# Fitting a nanobody to staphylococcal RecU

How can one binder satisfy greasy side chains, charged groups and exposed backbone all at once? That is the problem at this site on RecU, a Holliday junction resolvase from Staphylococcaceae, where a helix of mixed polarity lies beside loops and a short stretch of strand.

The target sequence is MNRKQANRGKWFETVIGNINRVYKQKNIAIIDKVATPISYNTRTGKARYQEKSTVDFVGCNNKGKYIAFDTKEVKIKNLPLKNVSDHQVKYLNDTKRMGAEAFLLVLFRYNDTCFKLDIDQFNDFKKQHERKSIPYEWFNENAELVRSGNGVIFDYLTDVDHIEN

The starting nanobody, of 120 residues, is QVQLQESGGGLVQAGGSLRLSCAASGSTSSIFVTGWYRQAPGKEREQVAGIFIDGFTDYADSVKGRFTISRDNDTVYLQMNSLKPEDTAVYYCAALAMVTGRRGGARRYWGQGTQVTVSS

Both chains are numbered sequentially, without an antibody numbering scheme. Every structure and every verdict on binding here comes from computation, not measurement. Each round changes the best design so far and is compared with it.

## CDR1 and CDR3 at the helix and loop

In CDR1, the binder's F32 rests against target N18, I19, V152 and I153. Would one expect F32L to bind less well?

Yes, it is predicted to bind far more weakly, and the variant has no reliable placement on the target. Leucine is also hydrophobic, but it may lack the reach and flat face to bridge helix and loop. F32 stays.

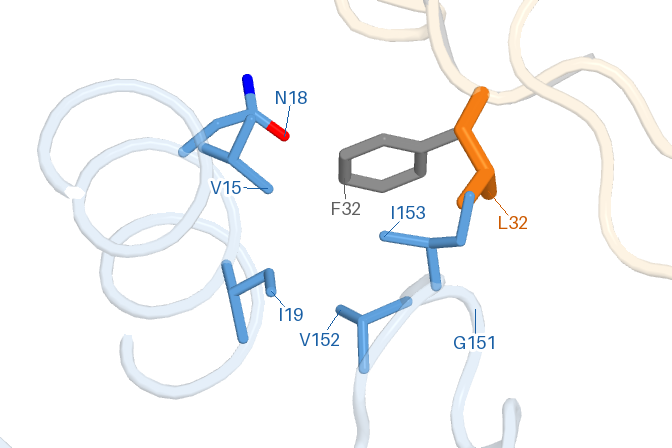
F32L, laid onto the earlier design's pose near target N18, I19, V152 and I153, with the old side chain gray, the new one orange and target residues blue. Here and below, any dashes link polar atoms that lie close in one sampled model; the discussion ignores those that don't recur across predictions.

The binder's R103, in CDR3, only grazes target L145 and R147. Suppose someone predicts that R103H binds better. Do you agree?

The prediction is about equal binding, so the change is not kept. H103 makes no lasting target contact, and the arginine probably contributes little to begin with.

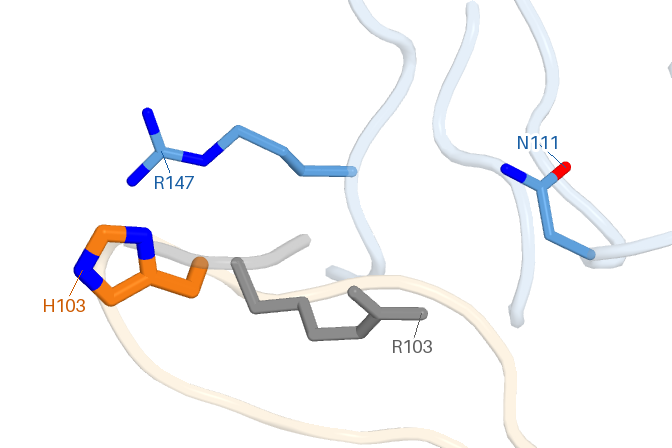
R103H beside target N111 and R147.

F32P/R103S replaces both the ring lying on target N18, I19, V152 and I153 and the arginine brushing L145 and R147. Should this pair go forward into affinity maturation?

No, it is predicted to undermine binding severely, and no dependable bound arrangement emerges. Proline removes the aromatic ring and constrains the backbone, making it the likelier culprit, though this round cannot separate the changes.

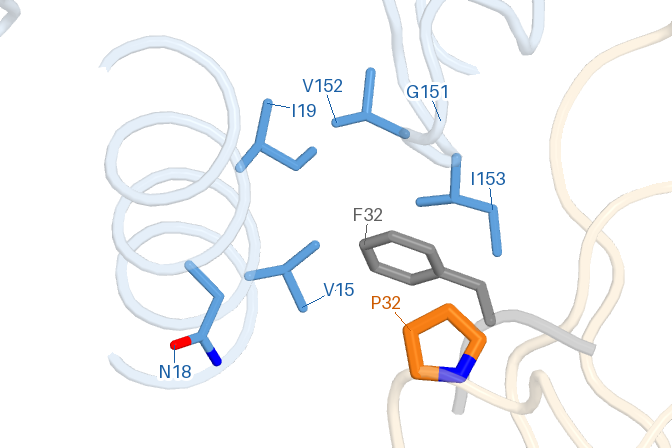
F32P with target V15, N18, I19 and G151 to I153.

F32Y/M98L adds a hydroxyl to the same ring and replaces a CDR3 methionine that lies against target S148, V152 and I153. Is there any predicted binding penalty?

Yes, a plain one is predicted, and the pair is dropped. Y32 hydrogen-bonds to target N18 but loses I19, while L98 loses V152. Elsewhere, the binder's R103 gains a backbone hydrogen bond to target R147 and its R108 meets W11, but its G105 loses a bond to S148. Poorer hydrophobic packing may outweigh the gains, with neither change alone shown to be responsible.

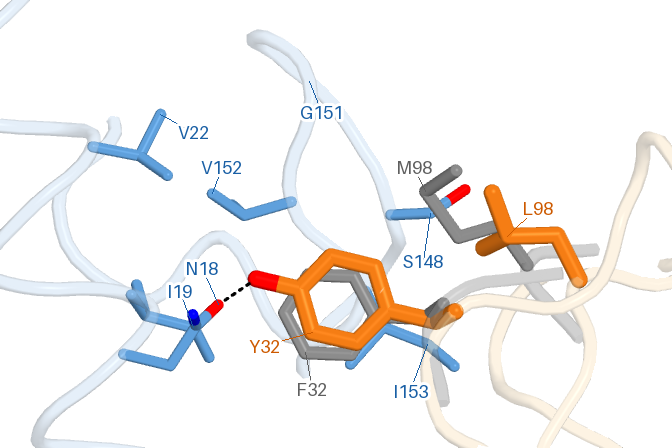
F32Y/M98L among target N18, I19, S148, V152 and I153.

## The helix face and the neighboring loop

In CDR2, the binder's D54 hydrogen-bonds to target N18 and forms a salt bridge with R21. Would D54N loosen the nanobody's modelled grip?

No, the predicted grip is about the same, and D54 stays. Asparagine keeps the hydrogen bond, although the salt bridge and the binder's F32 contact with N18 disappear. The charge pair seems to be worth little, as is common near solvent.

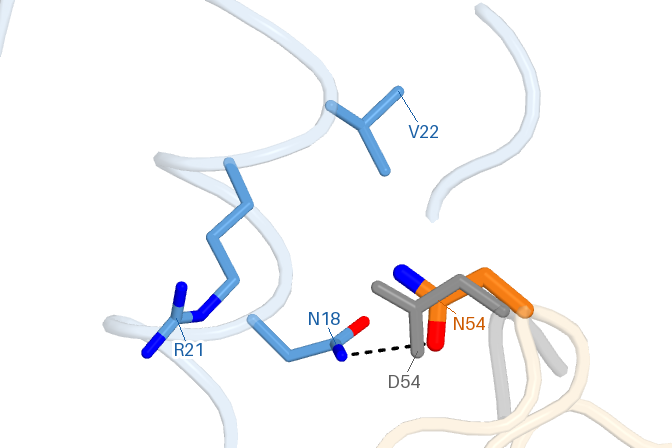
D54N near target N18, R21 and V22.

F32V puts a short, branched side chain where the ring meets target N18, I19, V152 and I153. Would the modelled complex be more or less stable?

It is predicted to be much less stable, with no trustworthy docking, and the change is discarded. Valine is probably too short to span these residues.

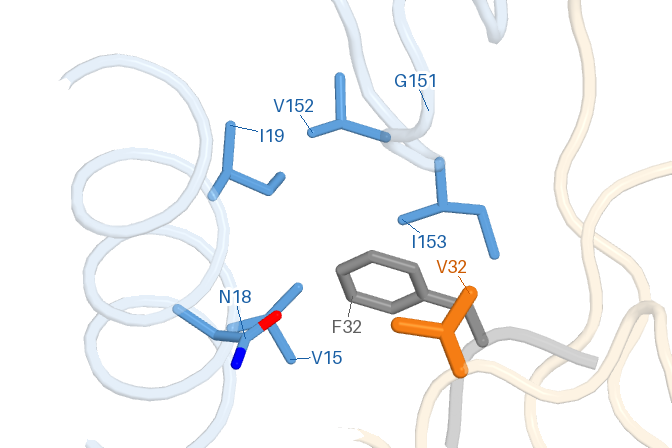
F32V with target V15, N18, I19, V152 and I153.

The binder's D58, in CDR2, sits against target T14. Is D58Q predicted to bind less well?

No, comparable binding is expected, and the change is left behind. Glutamine makes the same contact, suggesting that the negative charge matters little here.

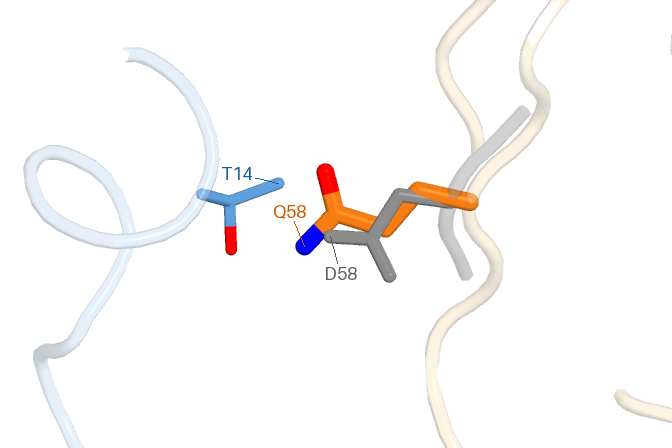
D58Q next to target T14.

F32M offers a long, flexible side chain to target N18, I19, V152 and I153 in place of the ring. Is it fair to expect a better binder?

No, it is predicted to bind worse, so F32 remains. Of the four contacts, methionine keeps only I153. Hydrophobicity alone seems insufficient without phenylalanine's broad, rigid shape.

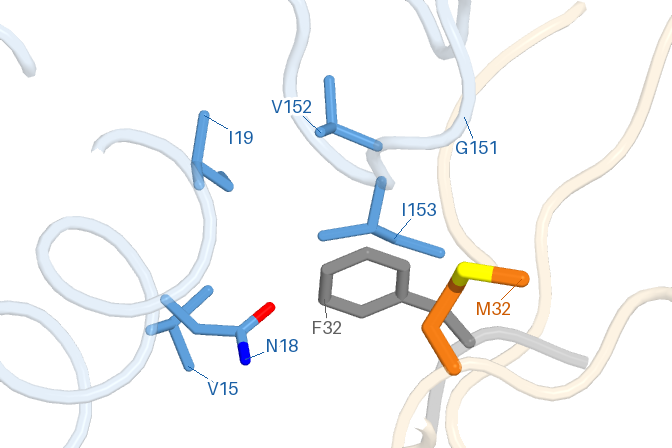
F32M near target N18, I19, V152 and I153.

The binder's M98 nestles against target S148, V152 and I153. Does M98W deserve a place in affinity maturation?

No, it is predicted to damage binding badly, leaving no convincing bound position. A bulky, rigid indole probably cannot follow a surface to which slender methionine adapts.

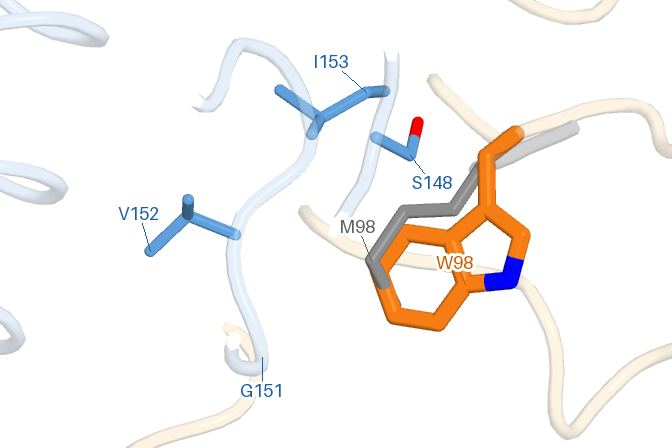
M98W beside target S148, G151, V152 and I153.

In CDR2, the binder's F52 covers target T14, V15 and N18. Does F52I carry a computed binding penalty?

Yes, the prediction is plainly worse, and F52 is retained. The nanobody shifts, leaving I52 on target W11 and T14. The binder's F32, V33 and M98 find new contacts, but F32 leaves V152, F56 leaves R21 and D58 leaves T14. The ring at 52 may hold CDR2 in register along the helix.

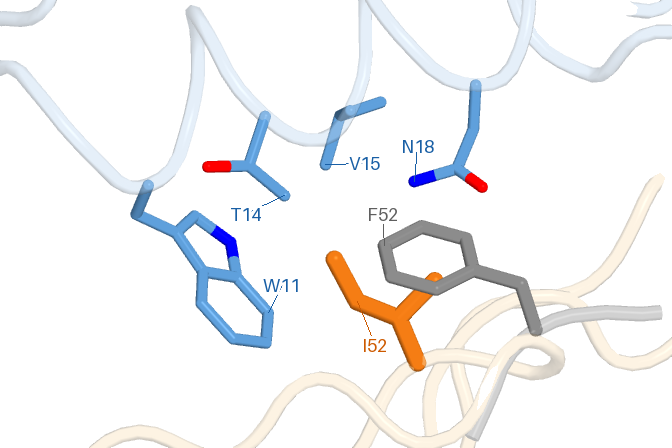
F52I along target W11, T14, V15 and N18.

## Around the target's W11 and D112

The binder's V33, in CDR1, has no consistent contact with the target. Would V33I be expected to cost the nanobody some grip?

No, its grip is predicted to tighten, and V33I joins the best design so far. Isoleucine reaches target V15, so one extra carbon probably closes a small hydrophobic gap.

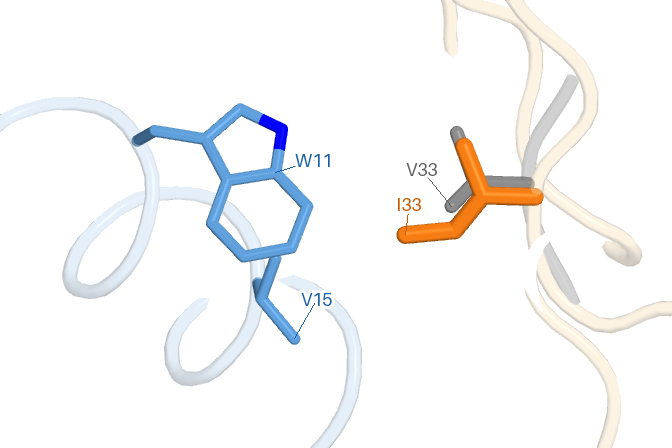
V33I near target W11 and V15.

In CDR3, the binder's L96 touches target W11, D112 and I153. With L96F, would the modelled complex be more or less stable?

More stable, the calculation says, and L96F is carried forward. F96 packs only against target W11. The binder's A106 gains a backbone-to-backbone hydrogen bond with D112, and its R108 bonds to the backbone of R109. Meanwhile, hydrogen bonds from binder Q47, G101 and G105 to target W11, R147 and S148, respectively, are lost. Aromatic packing and a resettled CDR3 may explain the gain, but the contacts alone do not settle it.

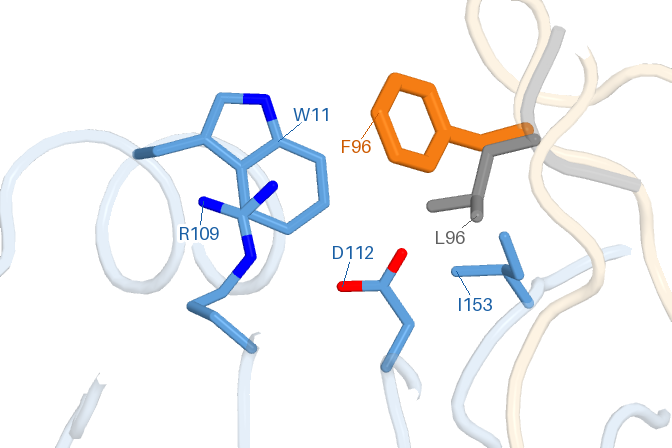
L96F with target W11, R109, D112 and I153.

D54N/D58F removes two binder aspartates, the first hydrogen-bonded to target N18 and the second resting on T14. Would one expect this variant to bind less well?

No, better binding is expected, and both changes are kept. N54 preserves the hydrogen bond, while F58 covers W11 as well as T14. Since D54N alone made little difference in an earlier design, the new ring is the likelier source of the gain.

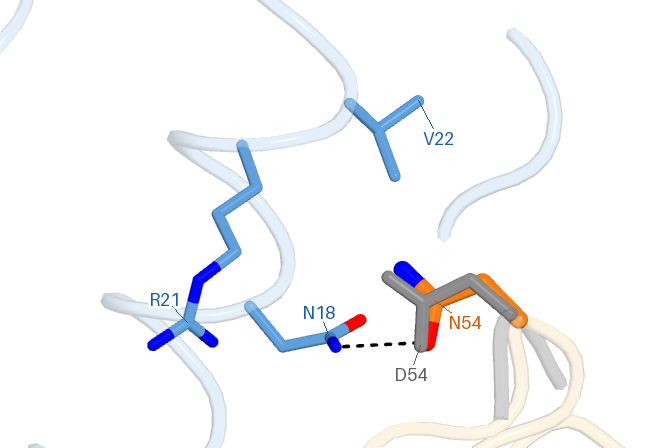
D54N beside target N18, R21 and V22.

The binder's A106 pairs its backbone with target D112 and packs against I153 and F154. Would you agree with a prediction that A106G binds better?

It is computed to bind worse, so alanine stays. Glycine merely skims target N111, D112, I153 and F154, and the backbone bond is gone. The binder's F96 picks up I153 and F154 and its G101 bonds to R147 again, but I33, M98 and V99 each lose a contact. Alanine's methyl probably both fills space and steadies the loop.

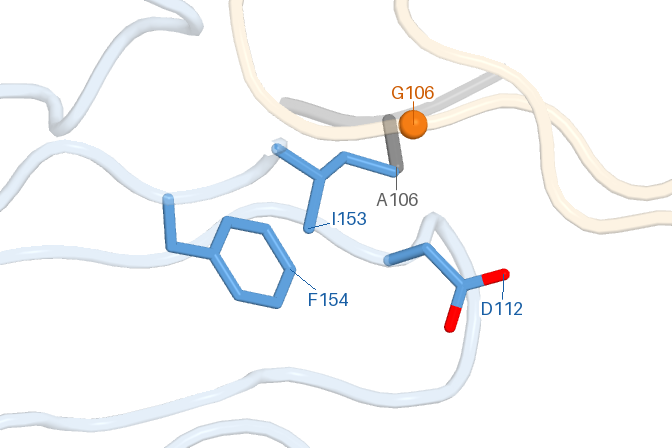
A106G near target D112, I153 and F154.

The binder's F58 lies across target W11 and T14. Should F58A be taken into affinity maturation?

No, it is predicted to weaken binding and is set aside. Alanine hardly reaches T14, and the binder's I33 loses W11 and V15. The ring thus seems both to cover the helix and to support neighboring packing.

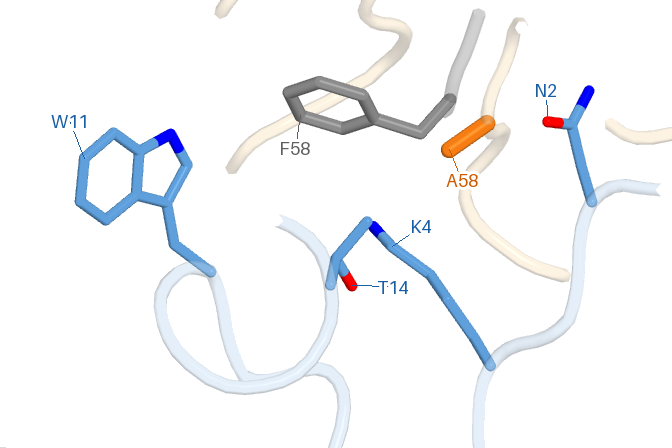
F58A with target K4, W11 and T14.

## What this target wants from a binder

The best design overall is V33I/D54N/D58F/L96F, with a confidently modelled interface and far better predicted binding than the start.

Its sequence is QVQLQESGGGLVQAGGSLRLSCAASGSTSSIFITGWYRQAPGKEREQVAGIFINGFTFYADSVKGRFTISRDNDTVYLQMNSLKPEDTAVYYCAAFAMVTGRRGGARRYWGQGTQVTVSS

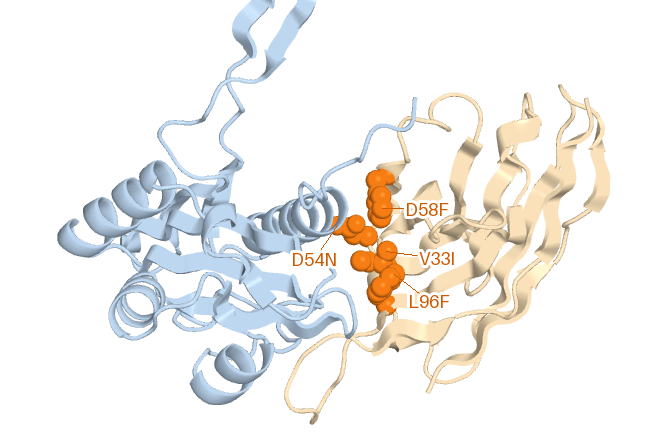
The whole final complex, with the target pale blue, the binder pale orange and side chains that differ from the start as orange spheres.

The predictions favor hydrophobic cover for the target's helix and the loop beside it. Binder position 32 prefers phenylalanine against target I19, V152 and I153, as does position 52 against T14, V15 and N18. Phenylalanines at binder 58 and 96 and isoleucine at 33 gather around target W11, with I33 also reaching V15.

In CDR3, the models favor flexible methionine at 98 and alanine at 106, amid backbone hydrogen bonds to target D112 and V146 to S148. Binder 54 accepts aspartate or asparagine for bonding to target N18, and 103 tolerates histidine. Salt bridges from binder E44, D61 and R108 to target K75, K10 and D112 appear in the model, but their worth is untested.

The predictions argue against nonaromatic replacements at binder 32, 52 or 58, tryptophan at 98 and glycine at 106.